The target is a YbgA family protein from Kurthia.

Target sequence: MKQQEQLWATKKYHVMFYSQKHYEQIRHMMRERCTIEALQQTIDEALRQSPTLGSQINAIQHMWGYFKKMATPDEKATYVTLLEKRDVWQLLDYIRTLADRYNVSYLQKSTILQQRLS

Starting antibody Fv, with heavy (H:) and light (L:) chains each numbered sequentially: VH: EVQLQQSGPELVQPGASVKISCKTSGYSVTSYDMHWVKQSHGKSLEWIGGIYTGLNDISYKQSFKDKATLTVDKSSSTAYMELNSLTSEDSAVYYCATWNLQYWGQGTLVTVSA VL: DILLTQSPAILSVSPGERVSFSCRASQSVSILLHWFQQRINGSPRLLIEYAAESLSGIPSRFSGSGSGTDFTLTINSVESEDIADYYCQQSRNDPLTFGSGTKLEIK

Co-folded model of the target and the binder:
């Protein structure tokens, strides 16, 4: 299970961004001690889905939670402005910037933030 | 399917304490968040507080900081809320809810009477 | 705390009518405004998140709009099963807060 937990930690927000259904399915599979192969196959299926704006914003909001208590007023204002525009690419880039600024290793290792987003 | 099953109704005396449980299935209590919400008869919903287990963070509405205590038991996938020093103003239905309030328990009626 | 003011307190309509629910925030909540339905003896049900994004399984007759301080939930053609209380809720700031609700009645 250590290998599965490490893989899932890097993919969690990536899967959530694409499919809440698959996210919930994988949480169930992890509780039942799935194989690494089954986990990888379900991740691959999730990433083939067409995301909705709702699933994208929901994943971004979950990642923003890491900065809730440490972000400055200016950083919070910037985030709120980007949310109002619903610009998913700028939101992901901003979250990546904050993860690097505050050295949030869990987010730095998240594959959704390692995409070429410009 | 995500399900939240709450403990049954409570009839208690003023000054007592009550501990309400919220058992999760299809969703680990450690997945992201667990919130508790109060609804007095004929009134709107009032957020009590929440646990963000992935962030090791607990937040309370100020008015509930000395009234409510939120805990989780990871081994049984169950969240708890304890209400202390009960008065008639605490008579309400109490809900647990998770995933930014997407999934809700069935509610637990607490009645405080002499 | 962010106060959410819902109007009107009661909407009374006939089946098939279009109805709109208003929610006004005491300060900007951006798009972090959500809509719930609560039927008699039921738990709240999330209908719309982030002002305009319908949850999976929500009938297409429900829609939401707005940003900042003024928000609207619309039912394009009311059905008898829509009899319920409707609440808005903001997640911009802790504490999370709900509006006082609007009761939908069928004539």
């Amino acid at each position: 299970m250590k290998q599965q937990e490490q893989l899932w930690a890097t993919k969690k927000y990536h899967v959530m961004f694409y499919s809440q259904k698959h996210y919930e399915q994988i949480r169930h599979m992890m509780r039942e001690r799935c194989t690494i192969e089954a986990l990888q196959q379900t991740i691959d299926e999730a990433l083939r889905q067409s995301p909705t704006l709702g699933s994208q914003i929901n994943a971004i909001q979950h990642m923003w939670g890491y900065f809730k208590k440490m972000a400055t007023p200016d950083e919070k204002a910037t985030y709120v402005t980007l949310l109002e525009k619903r610009d998913v690419w700028q939101l992901l880039d901003y979250i990546r910037t904050l993860a690097d600024r505050y050295n949030v290793s869990y987010l730095q290792k998240s594959t959704i933030l390692q995409q070429r987003l410009s | 399917e995500v399900q939240l099953q709450q403990s049954g109704p409570e009839l208690v005396q003023p000054g007592a304490s009550v501990k309400i449980s919220c058992k999760t299935s299809g969703y680990s209590v450690t997945s992201y968040d667990m919130h508790w919400v109060k609804q007095s008869h004929g009134k709107s919903l009032e957020w009590i507080g929440g646990i963000y287990t992935g962030l090791n963070d607990i937040s309370y509405k100020q008015s509930f900081k000395d009234k409510a205590t939120l805990t989780v038991d990871k081994s049984s996938s169950t969240a708890y809320m304890e209400l202390n020093s009960l008065t008639s103003e605490d008579s309400a239905v109490y809900y647990c809810a998770t995933w930014n309030l997407q999934y809700w328990g069935q509610g637990t009626l607490v009645t405080v009477s002499a | 705390d962010i106060l959410l003011t819902q109007s009107p307190a009661i909407l009374s309509v006939s089946p098939g009518e279009r109805v709109s629910f208003s929610c006004r925030a005491s300060q900007s909540v951006s798009i972090l405004l959500h809509w719930f339905q609560q039927r008699i003896n039921g738990s709240p049900r999330l209908l719309i998140e982030y002002a305009a994004e319908s949850l999976s399984g929500i009938p297409s007759r429900f829609s939401g709009s707005g940003s900042g301080t003024d928000f609207t939930l619309t039912i394009n053609s009311v059905e008898s099963e829509d009899i319920a209380d409707y609440y808005c809720q903001q997640s911009r700031n802790d504490p999370l807060t709900f509006g006082s609700g609007t009761k939908l009645e069928i004539k």

The structures and changes in binding described here all come from computation, not from measurement.

The first variant is H:S31D + H:Y32D + L:A52S. In the starting design H:Ser31 hydrogen-bonds to the target's Arg27, H:Tyr32 has no steady contact, and L:Ala52 grazes the target's Arg86. The variant is predicted to bind more tightly and becomes the incumbent. H:Asp31 packs against Arg27, H:Asp32 forms a salt bridge with it and a hydrogen bond to His62, and L:Ser52 hydrogen-bonds to Arg86. Acidic side chains plausibly suit this basic patch, though the three substitutions share the credit.

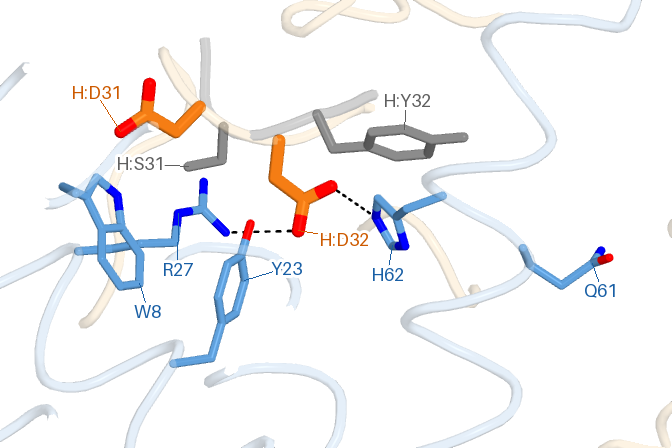
H:Y32D and H:S31D near Tyr23, Arg27 and His62, with old side chains gray, new ones orange and target residues blue. In every panel, a dashed line is a polar contact in that particular model; a bond that most other predictions lack is treated as absent in the text.

Next comes H:V29I + L:S30N + L:I31L. H:Val29 only brushes Arg27, while in CDR-L1, L:Ser30 hydrogen-bonds to the backbone of Val80 and Glu84 and L:Ile31 packs against Leu83 and Arg86. Predicted binding is far weaker, and the incumbent stays. No reliable pose emerges, so any explanation is tentative, but asparagine may be unable to reproduce serine's short-range bonds.

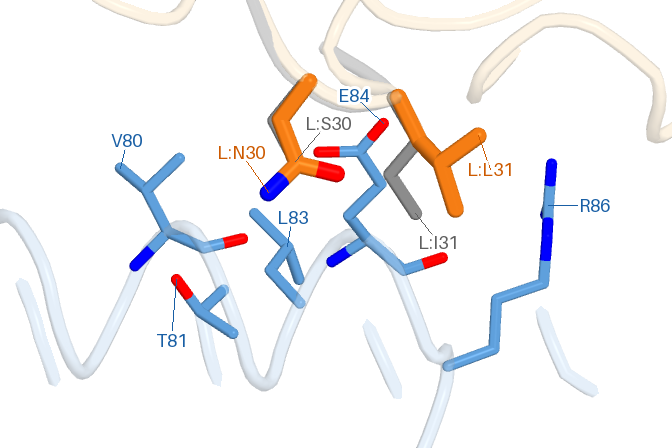
L:S30N and L:I31L, overlaid on the earlier pose, beside Val80, Leu83, Glu84 and Arg86.

H:G26D + L:I31L + L:E49N repeats the leucine in different company. H:Gly26 lies at the edge of Glu24, and the framework residue L:Glu49 just reaches Gly54 and Asn58. The set is predicted to be harmless but no improvement, and is not kept. L:Leu31 holds Arg86 without Leu83, H:Asp26 skims His28 and Arg31, and L:Asn49 has no steady partner. Two hydrogen bonds to Arg86 vanish as others form to Glu84 and Gly54. Since leucine is tolerated here, the previous loss more likely involves H:V29I or L:S30N.

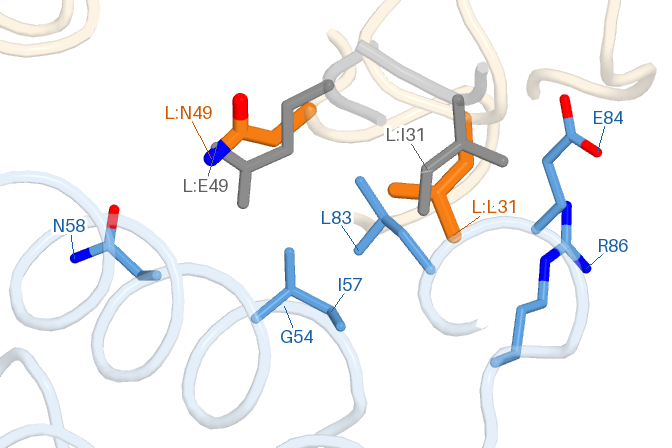
L:I31L and L:E49N with Gly54, Asn58, Leu83 and Arg86.

In H:Y27N + L:Y50K + L:E53D, two tyrosines are replaced. H:Tyr27 bonds to Arg31 through its backbone. L:Tyr50, in CDR-L2, lies against Gly54, Ile57 and Asn58 and hydrogen-bonds to Asn58 and, by its backbone, Arg86. L:Glu53 rests on the target's Leu53. The combination is computed to be highly unfavorable and is discarded. The complex cannot be modelled with confidence; one suspect is the exchange of a broad ring for a flexible positive chain near Arg86.

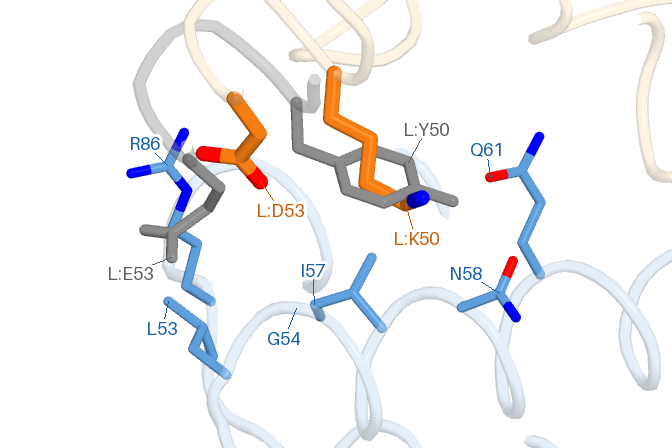
L:Y50K and L:E53D among the target's Leu53, Gly54, Ile57, Asn58 and Arg86.

H:W99Q + L:S52D alters the CDR-H3 tryptophan that packs on Gln61 and His62, and the serine bonded to Arg86. Predicted binding is essentially unchanged, so the incumbent stands. H:Gln99 still packs on His62 and hydrogen-bonds to it and Gln20, while L:Asp52 forms a salt bridge with Arg86. H:Asn100 gains a bond to Asn58, but H:Asp32 loses its bond to His62. Polar contacts may be making up for the missing ring.

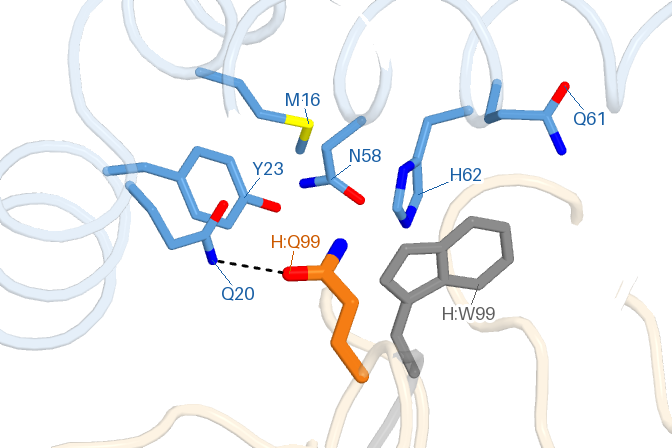
H:W99Q with Gln20, Asn58, Gln61 and His62.

L:S30A + L:I31S + L:L32P rewrites the CDR-L1 stretch that bonds to Val80 and Glu84 and packs on Leu83 and Arg86, with L:Leu32 also covering Gln61. It is predicted to bind far worse and is dropped. No dependable pose is found. Removing a hydroxyl, shrinking a hydrophobic side chain and constraining the backbone with proline could each undermine the loop.

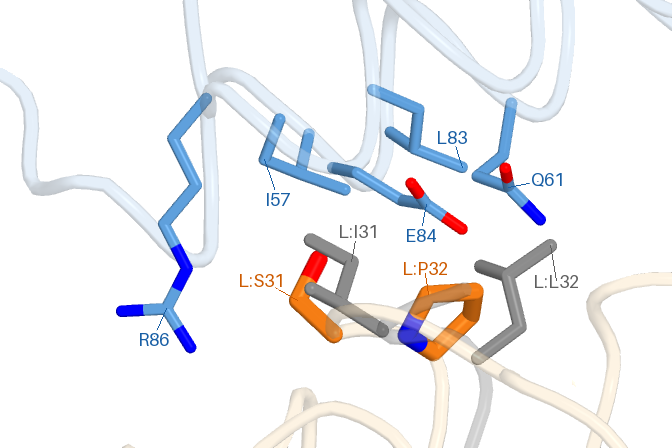
L:I31S and L:L32P facing Gln61, Leu83 and Arg86.

The variant H:N100T + L:L32Q + L:D94G changes that same leucine on Gln61 and Leu83, along with H:Asn100 and L:Asp94, which have only glancing contacts with Asn58 and Lys68. The prediction is strongly damaging, and the incumbent remains. Its placement is uncertain. A polar amide may be a poor partner for Leu83, although the other substitutions could also disturb their loops.

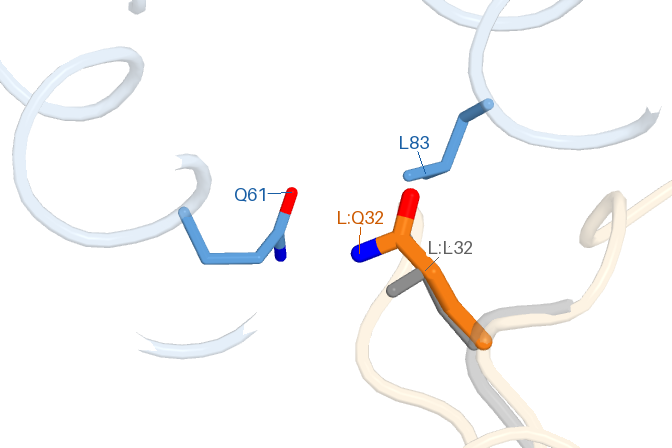
L:L32Q, superimposed on the earlier pose, with Gln61 and Leu83.

With L:E53F + L:L55A + L:D94L, the residues replaced are the glutamate on the target's Leu53, a leucine with no steady contact, and the aspartate near Lys68. This variant is predicted to bind much more weakly and is set aside. L:Phe53 packs on Leu53 and Gly54, and the other two make no lasting contact. L:Tyr50 shifts from Gly54 toward Gln61, and both it and L:Ser52 lose their bonds to Arg86. The bulky ring may displace its neighbors, and losing an acid near Lys68 may add to the cost.

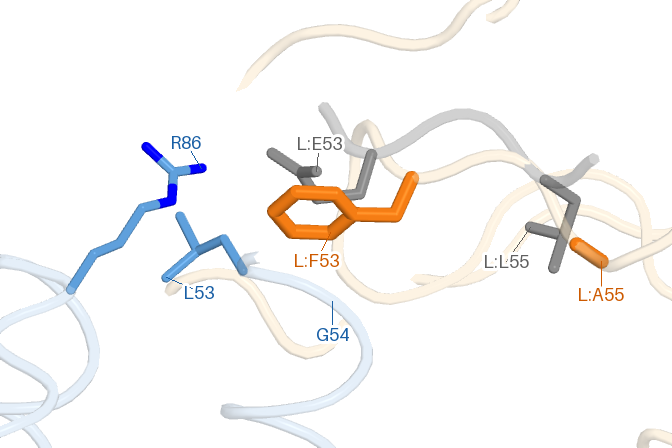
L:E53F and L:L55A with the target's Leu53, Gly54 and Arg86.

L:S30E + L:I31P + L:L32I returns to the CDR-L1 residues that meet Val80, Leu83, Glu84, Arg86 and Gln61. The changes are predicted to be very harmful and are not adopted. The model gives no trustworthy arrangement, but glutamate would bring negative charge close to Glu84, and proline could distort the loop.

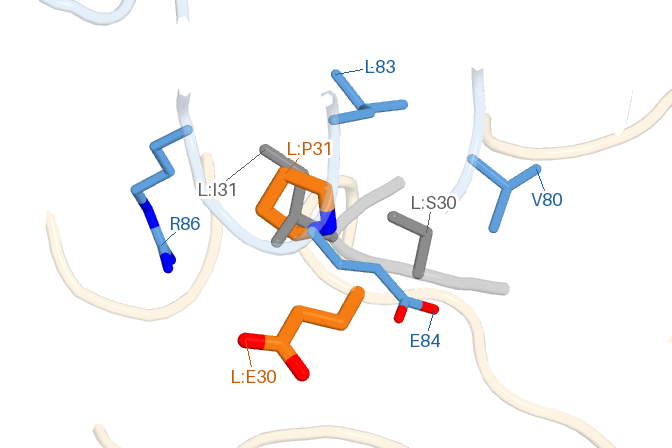
L:I31P and L:S30E beside Val80, Leu83, Glu84 and Arg86.

H:G26N + L:E53D + L:R92H replaces the glycine near Glu24, the glutamate on Leu53, and L:Arg92, which packs on Val80 from CDR-L3. The result is computed to be unfavorable, leaving the incumbent in place. H:Asn26 brushes His28, L:Asp53 bonds to the Gly54 backbone instead of packing on Leu53, and L:His92 hardly reaches Val80. L:Ser67 also loses Glu84. Shorter side chains appear to give up useful packing. Because a pose survives with L:E53D, the tyrosine substitutions look likelier causes of the earlier lost pose.

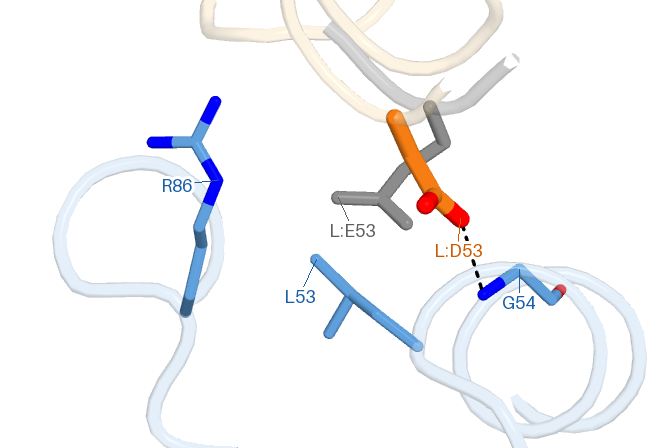
L:E53D with the target's Leu53, Gly54 and Arg86.

In H:D31T + L:I31N + L:D94Y, the outgoing residues are the aspartate against Arg27, the isoleucine on Leu83 and Arg86, and the aspartate near Lys68. Binding is predicted to be far worse, and nothing is carried forward. Without a credible pose the cause stays open, but the variant removes two acids near basic residues and makes a hydrophobic contact polar.

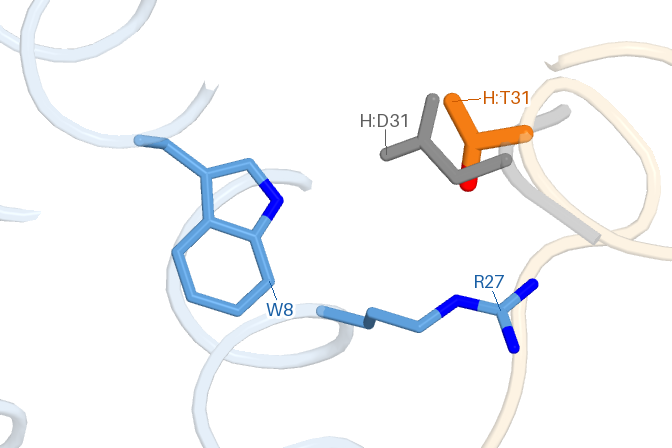
H:D31T, laid onto the earlier pose, near Trp8 and Arg27.

H:D57E + H:Q102R lengthens a CDR-H2 aspartate that forms a salt bridge with Lys69 and replaces a glutamine lacking steady contacts. The pair is predicted to be advantageous and becomes the incumbent. H:Glu57 only grazes Lys69 in this model, and H:Arg102 lightly touches Gln20, Glu24 and Asn58, so their own contacts do not explain the gain. It may be indirect: H:Tyr103 now packs on and bonds to Glu24, and L:Glu53 packs on Gly54.

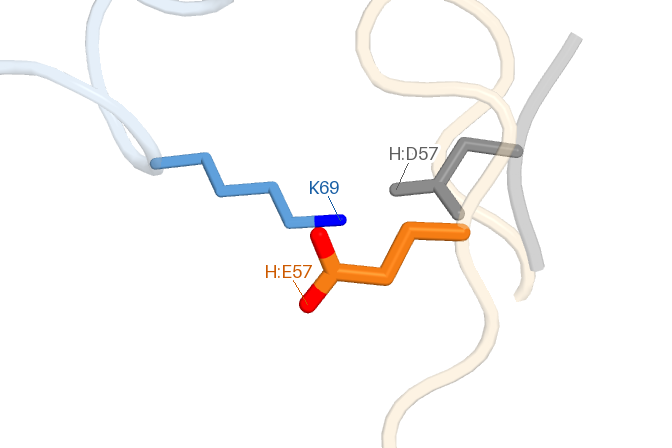
H:D57E beside Lys69.

H:G54D + L:E53L + L:L55A follows. H:Gly54, in CDR-H2, scarcely meets Tyr66; L:Glu53 packs on the target's Leu53 and Gly54 and bonds to the Gly54 backbone; L:Leu55 has no steady partner. This variant is predicted to bind better and takes over as incumbent. H:Asp54 forms a salt bridge with Lys12 and both packs on and hydrogen-bonds to Tyr13, while L:Leu53 meets the target's Leu53. H:Asp31 gains a salt bridge with Arg31 and H:Trp99 a bond to Asn58, though H:Tyr103 releases Glu24. The new acid is a plausible contributor, but is not tested alone. L:L55A also appeared in a much weaker variant, so it does not decide the outcome by itself.

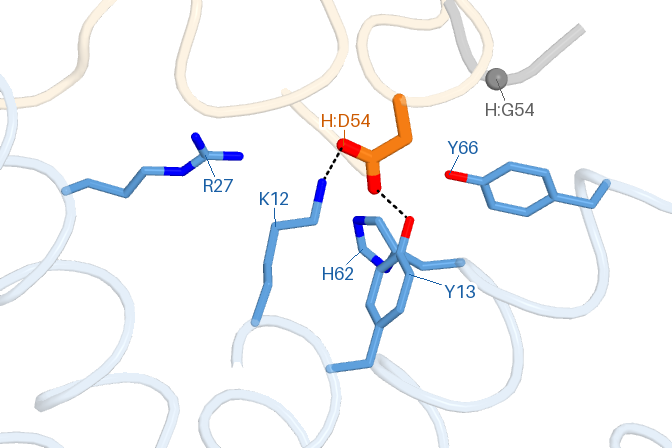
H:G54D with Lys12, Tyr13 and Tyr66.

H:D31S + H:R102P + L:Y50D removes the aspartate engaging Tyr23, Arg27 and Arg31, the arginine skimming Gln20 and Asn58, and the tyrosine on Ile57, Asn58 and Arg86. It is computed to be severely unfavorable and is rejected. No pose is convincing. Loss of the salt bridge, loss of aromatic packing and a proline in CDR-H3 are all candidates.

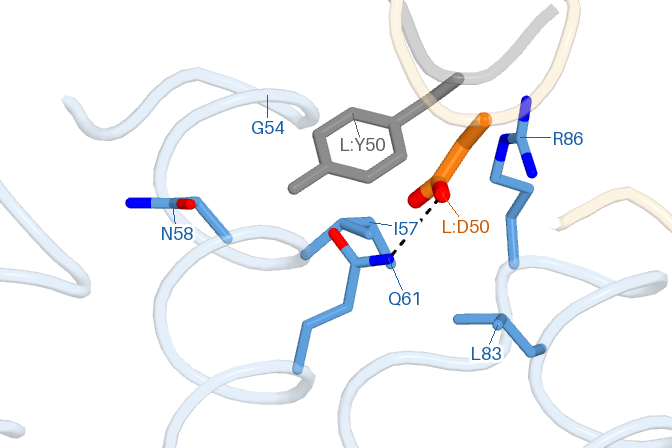
L:Y50D among Ile57, Asn58, Gln61 and Arg86.

L:S28V + L:S52N + L:D94W changes a serine on the fringe of Val80, the serine bonded to Arg86, and the aspartate near Lys68. The variant is predicted to bind more weakly, so the incumbent holds. L:Asn52 keeps the Arg86 bond, L:Val28 has no steady contact, and L:Trp94 only brushes Lys68. H:Trp99 loses its Asn58 bond as H:Ser77 gains one to Arg31. The contacts explain little, though the added hydrophobic groups apparently find nothing to pack against.

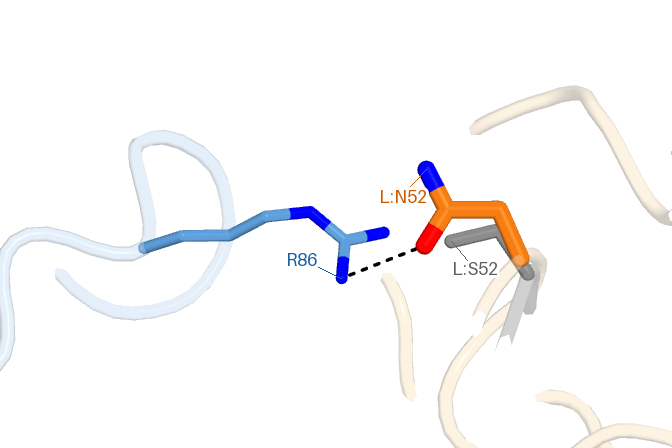
L:S52N next to Arg86.

H:D31K + L:S28I + L:I31T reverses the charge facing Arg27 and Arg31, and replaces the serine near Val80 and the isoleucine on Leu83 and Arg86. This is predicted to be highly damaging and is not retained. H:Lys31 keeps only a backbone bond to Arg27, L:Ile28 has no steady contact, and L:Thr31 packs on Arg86 alone. H:Asp32 loses His62, and H:Ser28 loses Arg31. Repulsion from the arginines probably loosens CDR-H1.

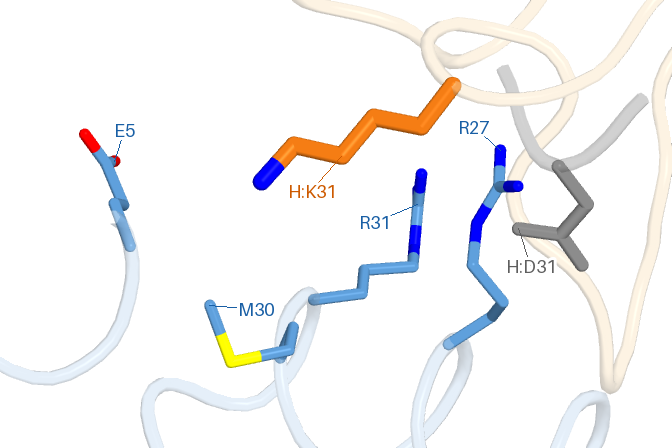
H:D31K facing Arg27 and Arg31.

H:R102V + L:S52K exchanges the arginine loosely associated with Gln20 and Asn58 and the serine bonded to Arg86. The pair is predicted to be tolerated, without gain, and the incumbent continues. H:Val102 makes no steady contact, and L:Lys52 packs against Arg86 despite their like charges. L:Ser30 and L:Ser67 lose their hydrogen bonds, though L:Ser30 now packs on Glu84. Both substituted positions seem permissive, and these serine bonds may not be essential.

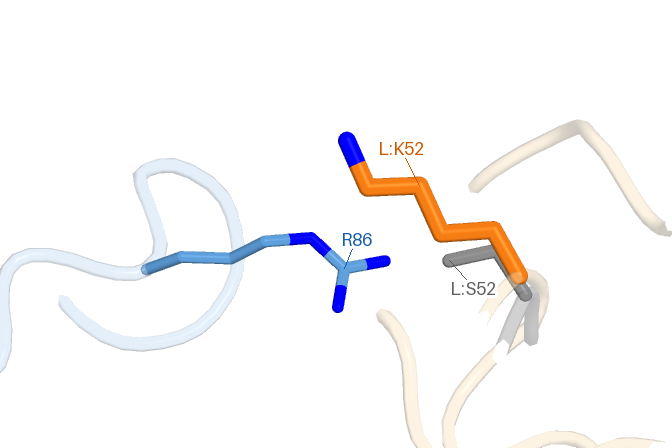
L:S52K next to Arg86.

H:D31E + L:S30Y + L:L32Y enlarges the aspartate at Arg27 and Arg31, the serine at Val80 and Glu84, and the leucine on Gln61 and Leu83. Predicted binding is much weaker, and the incumbent is kept. L:Tyr30 and L:Tyr32 pack on their predecessors' partners, and L:Tyr32 adds a bond to Gln61. However, H:Glu31 loses the salt bridge and merely skims Trp8, Lys12 and Arg27, while H:Asp32 and H:Leu55 lose packing on His62 and Tyr66. The extra bulk may shift the heavy chain off its site.

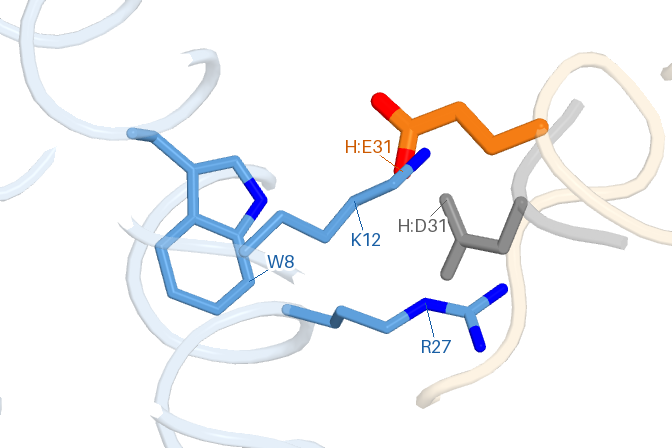
H:D31E with Trp8, Lys12 and Arg27, the old binder laid onto the new pose.

The best design overall carries H:S31D + H:Y32D + H:G54D + H:D57E + H:Q102R + L:A52S + L:E53L + L:L55A. It is predicted to bind far more tightly than the start, with a confidently modelled interface in which H:Glu57 does form a salt bridge with Lys69.

Final sequence: VH: EVQLQQSGPELVQPGASVKISCKTSGYSVTDDDMHWVKQSHGKSLEWIGGIYTDLNEISYKQSFKDKATLTVDKSSSTAYMELNSLTSEDSAVYYCATWNLRYWGQGTLVTVSA VL: DILLTQSPAILSVSPGERVSFSCRASQSVSILLHWFQQRINGSPRLLIEYASLSASGIPSRFSGSGSGTDFTLTINSVESEDIADYYCQQSRNDPLTFGSGTKLEIK

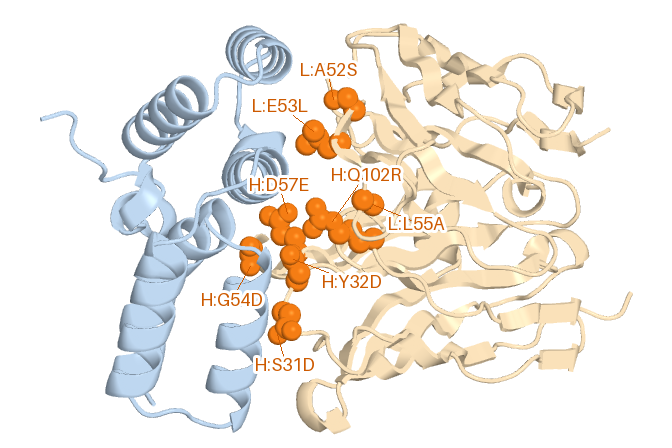
The whole final complex, with the target pale blue, the binder pale orange and side chains that differ from the start as orange spheres.

The predictions favor an acidic heavy-chain surface: H:Asp31 against Arg27 and Arg31, H:Asp32 at His62, H:Asp54 at Lys12 and Tyr13, and an acid at H:57 for Lys69. H:Leu55 covers Gly65 and Tyr66, and H:Trp99 meets Asn58, Gln61 and His62, although glutamine there is tolerated alongside L:S52D.

On the light chain they favor a small polar residue at L:30, aliphatic side chains at L:31 and L:32 around Leu83, tyrosine at L:50 over Ile57 and Asn58, leucine at L:53 on the target's Leu53, and arginine at L:92 on Val80. L:52 and H:102 accept varied chemistry. The predictions disfavor variants that replace H:Asp31, even with glutamate, put proline or polar residues at L:31 or L:32, or charge L:50. Every variant replacing L:Asp94 also fares worse, despite its slight contact. Because substitutions always come in groups, these preferences are inferences about individual positions.